# Mutating a nanobody against a DUF5615 domain-containing protein

The target was a bacterial DUF5615 domain-containing protein.

Target sequence: MKVLFDQGTPVPLRSHISSHHVATAYELGWATLKNGELLTAAEKDGFEVLVTTDTNLRYQQNLTQRKIALVVLGTTSWPRIQKNIKAIVTAIDLATPNSYQSVSIN

Starting nanobody, numbered sequentially along the chain: EVQLVESGGGLVQPGRSLTLSCAASGFTVSSYAMGWYRQAPGKQRELVAAIRGDGPYYADSVKGRFTISRDNAKNSIYLQMNSLRPEDTALYYCARRDPYSSSMDFVWGQGTQVTVSS

The two are predicted to dock like this:
């Protein structure tokens, strides 16, 4: 799948999802896009999954009309994310069009 | 033919428990990533729990209350739902995905309704 990391998503996570094509918002010149703009650009460029740490995104945007899947991490802490890699990879692998997934991170 | 059949849904009071079952045919559940999804009217479909290899996944909203399990002998997966809340009300689907496929190619069941209301 084609997977986008927003600015809040730790880049080291990329090395653990090598079965997918991963890009960051920074790499694509999208670092300053607001959430609605980011989602529109991501869908237009064929991204299937957005990985984000913004737990409020689904309340700020009408996602029911978008095909991009959302995988939400509840923290920006790399040490905590690193301890939950298997769950995060599983959530990305099982993303469906228009799905929402909030990964439980201890 | 590849099929998934969910059962075990119903109307229950808050705080009670239900067990959902998903019987698979035409493939071996242990060879695929298997998941429970739910969708309430007007909401996105949510991945609730999944099992891939030996490691389960849970959505943050259900962790500690729901347990996914796999029975290879019955070629089935289960969702034990404890401490049910009104916000758990949804149509629950079982699905499978080949974890090595580059496409979003899923097989879905028909769904089973869970309603949590006093």
């Amino acid at each position: 799948m084609k997977v986008l990391f927003d600015q809040g998503t730790p880049v080291p996570l990329r090395s653990h999802i090598s079965s997918h094509h991963v890009a960051t918002a920074y790499e694509l010149g999208w670092a300053t896009l607001k959430n609605g703009e980011l989602l529109t650009a991501a869908e237009k460029d064929g991204f299937e999954v957005l990985v984000t740490t913004d737990t409020n995104l689904r309340y700020q945007q009408n996602l029911t009309q978008r095909k991009i899947a959302l995988v939400v991490l509840g923290t920006t802490s790399w040490p905590r994310i690193q301890k939950n890699i298997k769950a995060i990879v599983t959530a990305i692998d099982l993303a469906t069009p228009n799905s929402y997934q909030s990964v439980s991170i201890n | 033919e590849v099929q998934l059949v969910e059962s075990g849904g119903g109307l229950v009071q808050p705080g009670r428990s239900l067990t959902l079952s998903c019987a698979a045919s035409g493939f071996t559940v242990s060879s695929y990533a298997m998941g429970w999804y739910r969708q309430a009217p007007g909401k996105q479909r949510e991945l609730v729990a999944a099992i891939r290899g030996d490691g389960p996944y849970y959505a943050d909203s259900v962790k500690g209350r729901f347990t996914i399990s796999r029975d290879n002998a019955k070629n089935s997966i289960y969702l034990q739902m404890n401490s049910l809340r009104p916000e758990d009300t949804a149509l629950y689907y079982c699905a499978r995905r080949d974890p090595y496929s580059s496409s979003m190619d899923f097989v879905w069941g028909q769904g089973t309704q869970v309603t949590v209301s006093s």

All structures and binding outcomes described here were predicted by computation, not measured.

## Y57F, A59D and S102D

This variant was predicted to bind about as tightly as the starting design, which remained the running best. In CDR2, Phe57 kept the tyrosine's packing against target Ala87, Thr90, Ala91 and Val103 but, lacking the hydroxyl, lost the hydrogen bond to the backbone of target Ser102. Binder Asp59 bonded to that backbone instead, perhaps compensating. CDR3 position 102 only grazed target Met1 before and after.

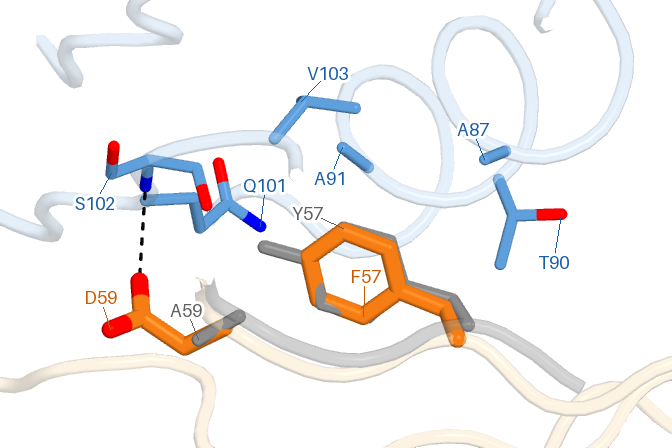
Y57F and A59D, with old side chains in gray, new ones in orange and target residues, including Ala87, Thr90 and Ser102, in blue. The close-ups each come from a single predicted structure, whose polar contacts are dashed; the text follows the consensus of the predictions, so the two can differ.

## R97L

The modelled affinity of R97L was lower than that of the running best. Arg97, in CDR3, had rested against target Asp93 and Leu94 and hydrogen-bonded to the Asp93 backbone. A leucine side chain cannot donate that bond, which may explain the loss, although the variant could not be placed reliably on the target.

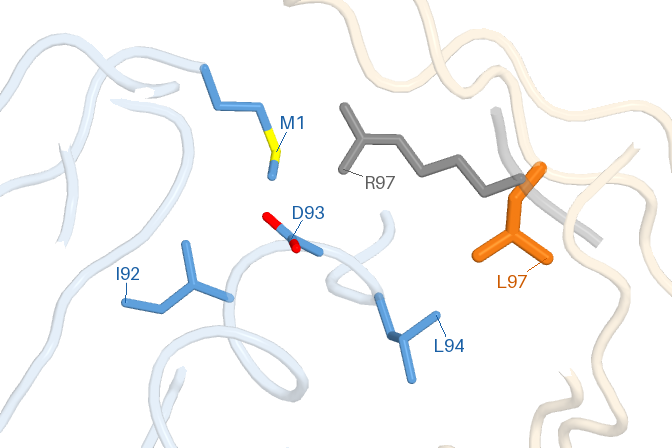
R97L beside target Met1, Ile92, Asp93 and Leu94.

## M104N

M104N left the binder's predicted hold about as it was and was not kept. CDR3 Met104 had lain across target Met1, Glu48, Ala95, Thr96 and Pro97. The shorter, polar asparagine retained Met1 and hydrogen-bonded to Glu48, while binder Phe106 lost contact with target Ala95. The new bond may have offset the lost packing, or this position may simply have contributed little.

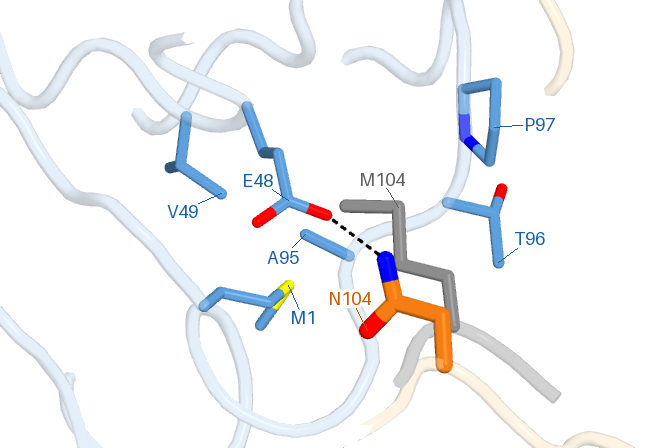
M104N among target Met1, Glu48, Ala95, Thr96 and Pro97.

## R97Q

The R97Q variant was expected to bind more weakly than the running best. It gave no dependable pose from which to read contacts. Glutamine can donate hydrogen bonds but is shorter than arginine and uncharged, so polarity alone was apparently not enough at the backbone of target Asp93.

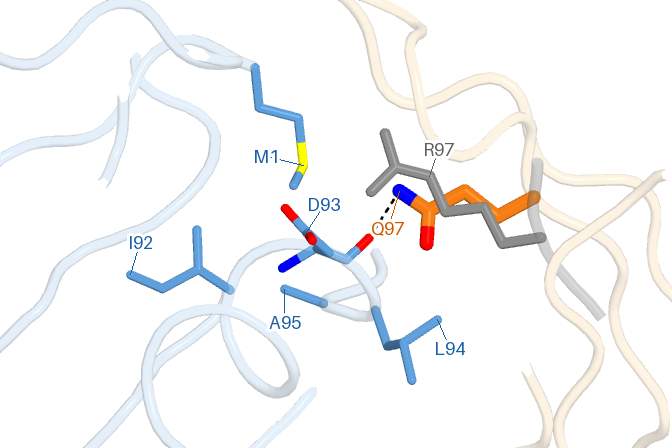
R97Q near target Met1, Asp93, Leu94 and Ala95.

## P99L

The computed affinity of P99L was higher, and it became the running best. Pro99 in CDR3 had made no consistent contact, whereas leucine packed against target Asp93. Binder Arg97 gave up its own packing on that residue, and binder Ala33 drew back from target Leu94. Leucine's longer reach probably helped, though removing proline's backbone constraint may also have let the loop settle differently.

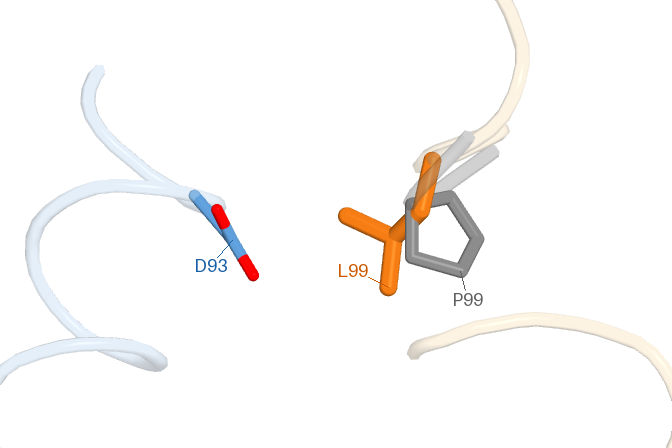
P99L next to target Asp93.

## A33R

A33R loosened the predicted hold relative to the running best. Ala33 in CDR1 had only brushed target Leu94; arginine packed against it and formed a salt bridge with target Asp93. However, binder Arg52 lost its own salt bridge to Asp93 and turned toward target Lys86, and binder Leu99 lost its packing. The new arginine seemed to compete for an aspartate that was already well engaged.

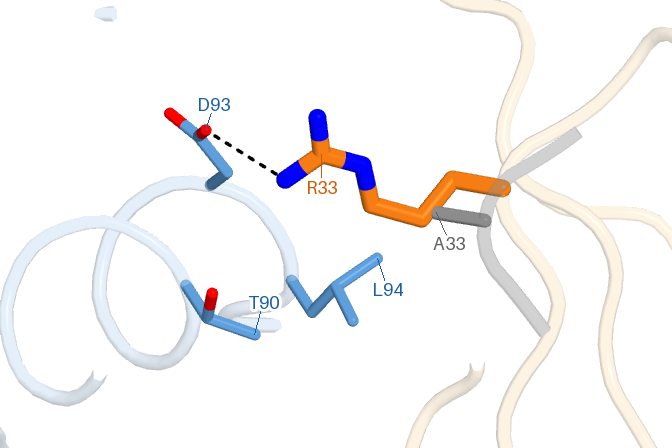
A33R with target Thr90, Asp93 and Leu94.

## R97L in the P99L background

With Leu99 in place, the R97L variant was expected to bind far more weakly than the running best. Binder Arg97 had still been bonding to the backbone of target Asp93 and touching Leu94, and without it no convincing complex emerged. The contact made by binder Leu99 evidently could not stand in for the arginine.

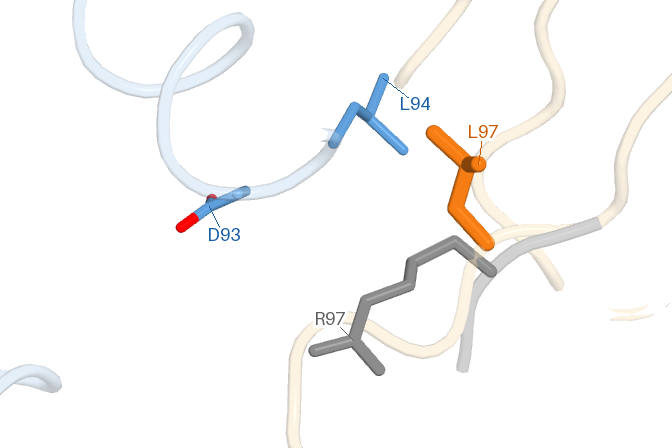
R97L laid onto the earlier design's pose, beside target Asp93 and Leu94.

## Y57E

The predicted affinity of Y57E was far lower than that of the running best. Binder Tyr57 had covered the largely nonpolar patch of target Ala87, Thr90, Ala91 and Val103. The variant's placement was uncertain, but glutamate removed the ring that phenylalanine had preserved, and burying a carboxylate there would probably be costly.

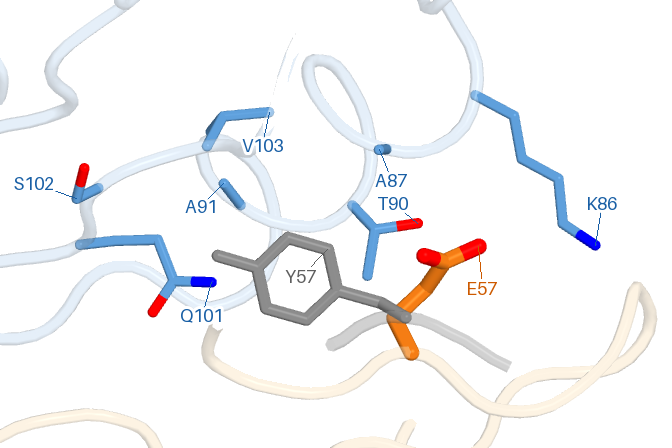
Y57E facing target Ala87, Thr90, Ala91 and Val103.

## D54M

D54M left the modelled hold far looser than that of the running best. Asp54 in CDR2 had formed a salt bridge with target Lys86, which neutral methionine could not reproduce. Losing that pairing was a plausible cause, though there was no trustworthy pose to confirm it.

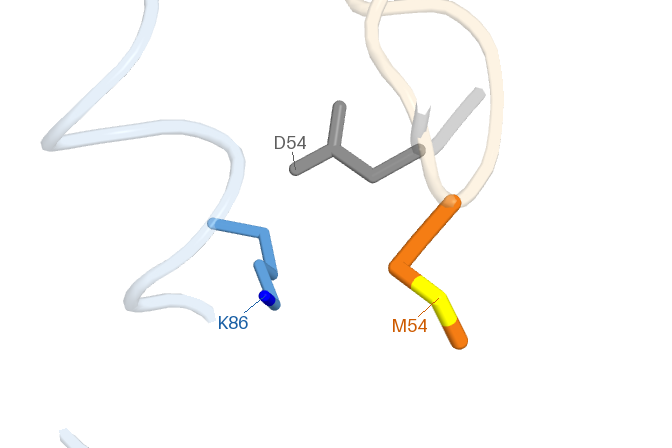
D54M superimposed on the earlier design's pose, near target Lys86.

## A59S

The A59S variant was expected to bind about as tightly as the running best and was not carried forward. Alanine and serine at this CDR2 position both just skimmed target Ser102, and the added hydroxyl found no steady partner on the target.

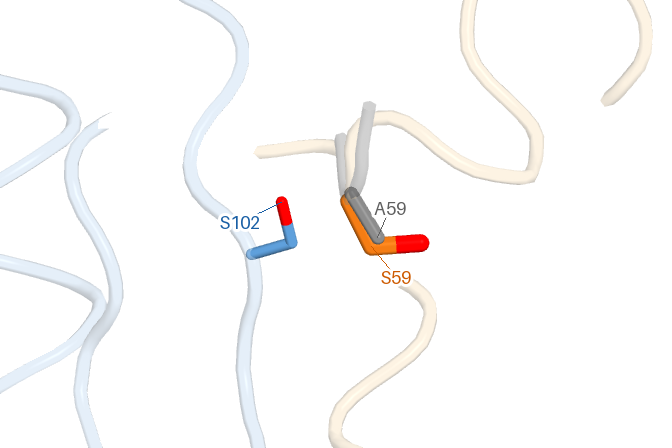
A59S beside target Ser102.

## S103T

The computed affinity of S103T was about the same, so the running best stood. Neither serine nor threonine at this CDR3 position made lasting contact with the target, which fitted the indifference to an extra methyl group.

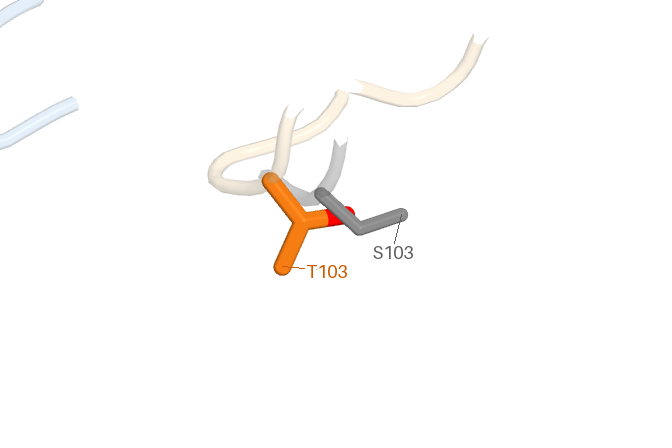
S103T, with no target residue close enough to be drawn.

## F106N

F106N made the predicted hold much looser than that of the running best. Phe106 in CDR3 had leaned on target Leu94 and Thr96, where binder framework residues also gathered. The variant had no well-defined binding mode; presumably a small polar amide was a poor replacement for a broad hydrophobic ring there.

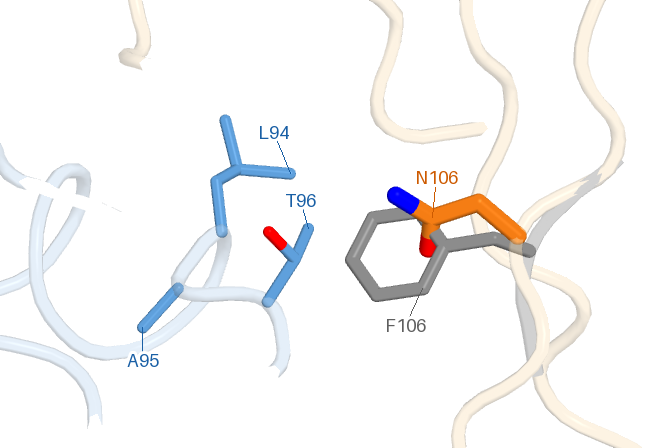
F106N laid onto the earlier design's pose, with target Leu94, Ala95 and Thr96.

## L99R, M104V and F106Q

This CDR3 variant was predicted to bind far more weakly than the running best. Binder Leu99 had contacted target Asp93, Met104 had spanned target Met1, Glu48, Thr96 and Pro97, and Phe106 had covered target Leu94 and Thr96. No reliable arrangement was found afterward. By analogy with F106N, losing the ring was a likely contributor, but the effects of the mutations could not be separated.

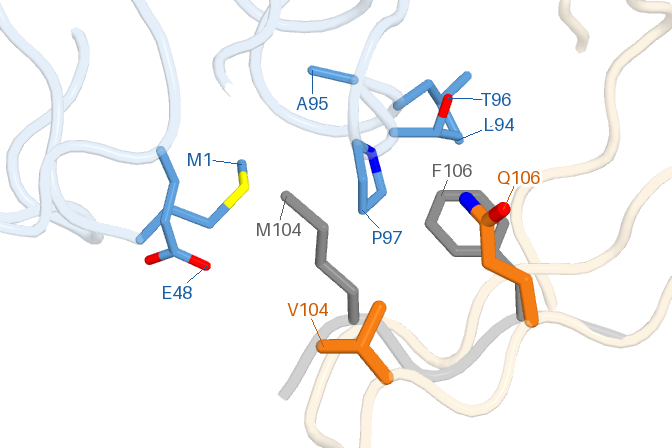
M104V and F106Q overlaid on the earlier design's pose, near target Met1, Glu48, Leu94 and Thr96.

## A33P, Y57H and M104R

The modelled affinity of this variant was higher, and all three mutations joined P99L in the running best. Binder Pro33 packed against target Leu94, which alanine had hardly reached. His57 kept an aromatic ring on target Ala87 and Thr90, exchanging Ala91 and Val103 for Lys86. Arg104 gave up methionine's packing and only grazed target Met1, Ser19 and His20.

Elsewhere, binder Leu47 and Tyr58 gained main-chain hydrogen bonds with target Tyr100 and Ser104, respectively, while binder Asp60 lost its bond to Ser104. Binder Arg97 traded packing on target Leu94 for a bond to the Ala95 backbone. Better backbone pairing may have underlain the gain, but no single mutation could be credited.

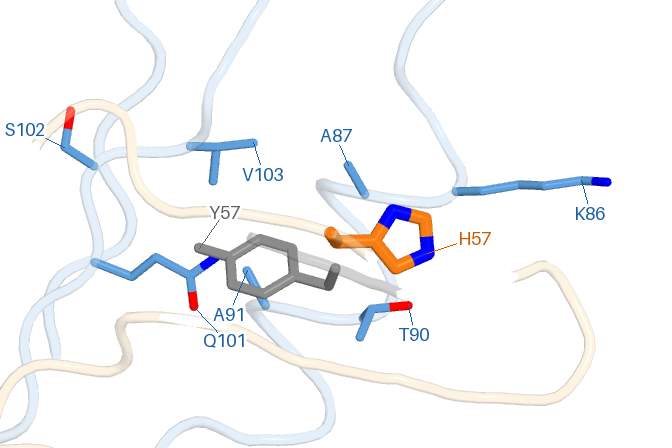
Y57H with target Lys86, Ala87, Thr90, Ala91 and Val103.

## D54G

D54G left the predicted hold far looser than that of the new running best. Here binder Asp54 had packed against target Lys86 without a steady salt bridge. Glycine removed the side chain and may have made CDR2 more flexible, so loop shape could have mattered alongside charge. The variant's pose was too uncertain to tell.

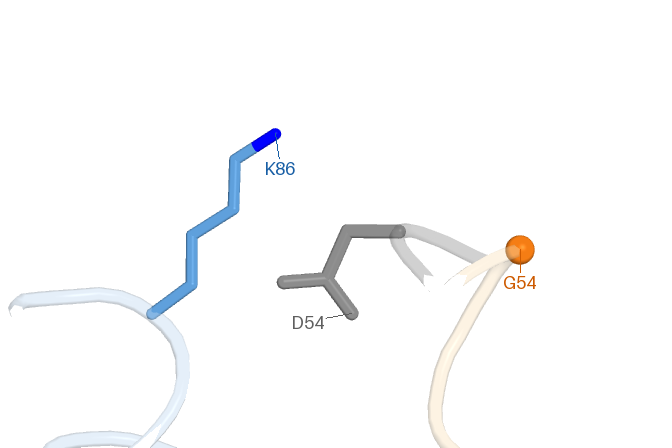
D54G near target Lys86.

## R52T

The R52T variant was expected to bind more weakly than the running best. Arg52 in CDR2 had formed a salt bridge with target Asp93 while packing against and hydrogen-bonding to Thr90. Threonine, short and neutral, scarcely reached Thr90, and the lost interactions probably accounted for the decline. The bonds from binder Tyr58 to target Ser104 and from binder Arg97 to target Ala95 also disappeared.

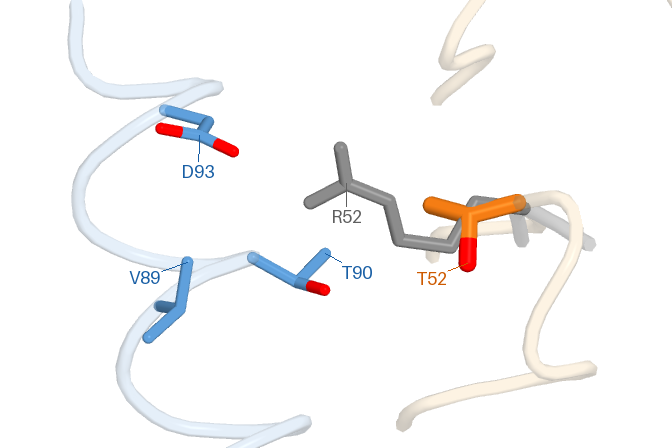
R52T beside target Val89, Thr90 and Asp93.

## D54E, Y58T and R97L

The computed affinity of this variant was lower than that of the running best. Binder Glu54 kept the negative charge but lost contact with target Lys86, and Thr58 lost the main-chain bond with target Ser104. Where Arg97 had touched target Met1 and bonded to the backbones of Asp93 and Ala95, leucine merely brushed Leu94. Framework contacts rearranged, and binder Ala50 gained packing on target Leu94. The result agreed in direction with R97L alone, leaving the shares of the other mutations unknown.

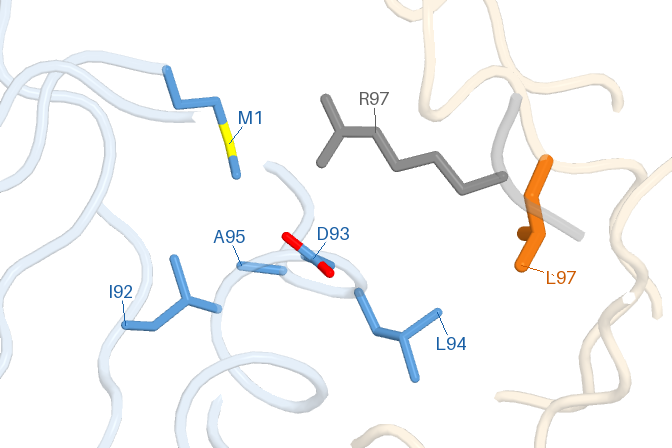
R97L among target Met1, Asp93, Leu94 and Ala95.

## P56I

P56I made the predicted hold far tighter and was carried into the running best. Pro56 in CDR2 had made no stable contact, and isoleucine only skimmed target Ala87 and Thr90, too little to explain so large a gain.

The binder as a whole shifted, however. Its Pro33 gained packing on target Asp93, its Tyr37 on target Leu94, and its Leu47 backbone bonded to target Gln101, while its Gln44 left target Leu63, Asn98 and Tyr100. Removing the proline may have freed CDR2 and allowed a better overall fit.

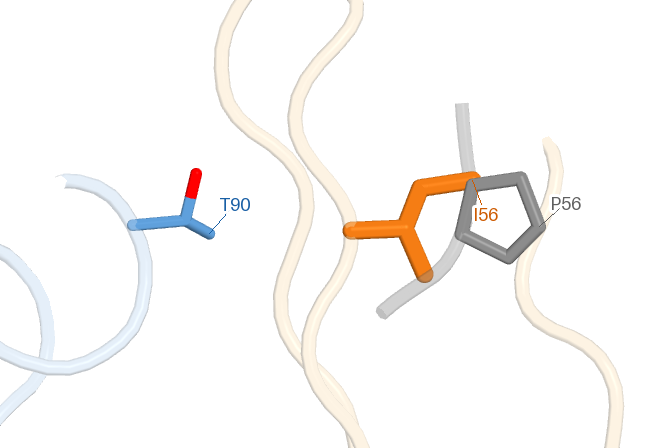
P56I next to target Thr90.

## The final design: A33P, P56I, Y57H, P99L and M104R

The P56I variant was the best overall and was predicted to bind far more tightly than the starting nanobody, with a confidently modelled interface.

Final sequence: EVQLVESGGGLVQPGRSLTLSCAASGFTVSSYPMGWYRQAPGKQRELVAAIRGDGIHYADSVKGRFTISRDNAKNSIYLQMNSLRPEDTALYYCARRDLYSSSRDFVWGQGTQVTVSS

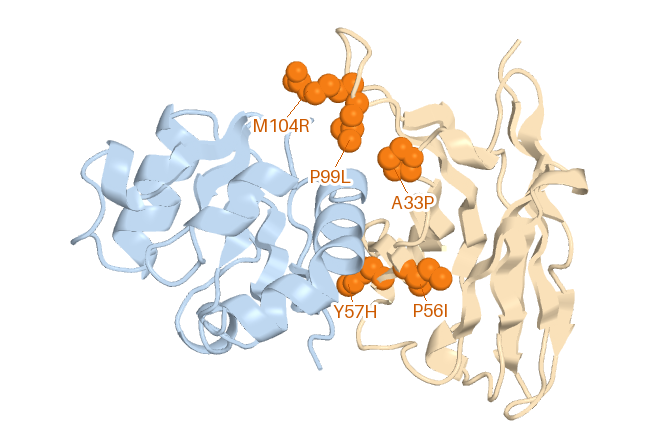
The final complex, with the target in pale blue, the binder in pale orange and side chains that differ from the start as orange spheres.

## What this target wanted from a binder

The predictions favored a binder built around target Asp93 and Leu94. Asp93 was best served by binder Arg52 pairing with its charge, Arg97 bonding to its backbone and Leu99 packing alongside. Target Leu94 and Thr96 suited hydrophobic and aromatic cover, notably from binder Phe106. Binder Pro33, Tyr37, Leu47 and Ala50 also surrounded target Leu94, though their roles were not isolated.

Along the target helix, the models favored binder Asp54 opposite target Lys86, an aromatic ring at binder position 57, and isoleucine over proline at 56, probably for its effect on the pose. Binder positions 59, 103 and 104 looked more tolerant.

The changes to avoid, on these predictions, were replacing binder Arg52 or Arg97 with shorter neutral residues, giving up Asp54, putting a carboxylate at 57 or a polar amide at 106, and adding an arginine at 33 to compete for target Asp93.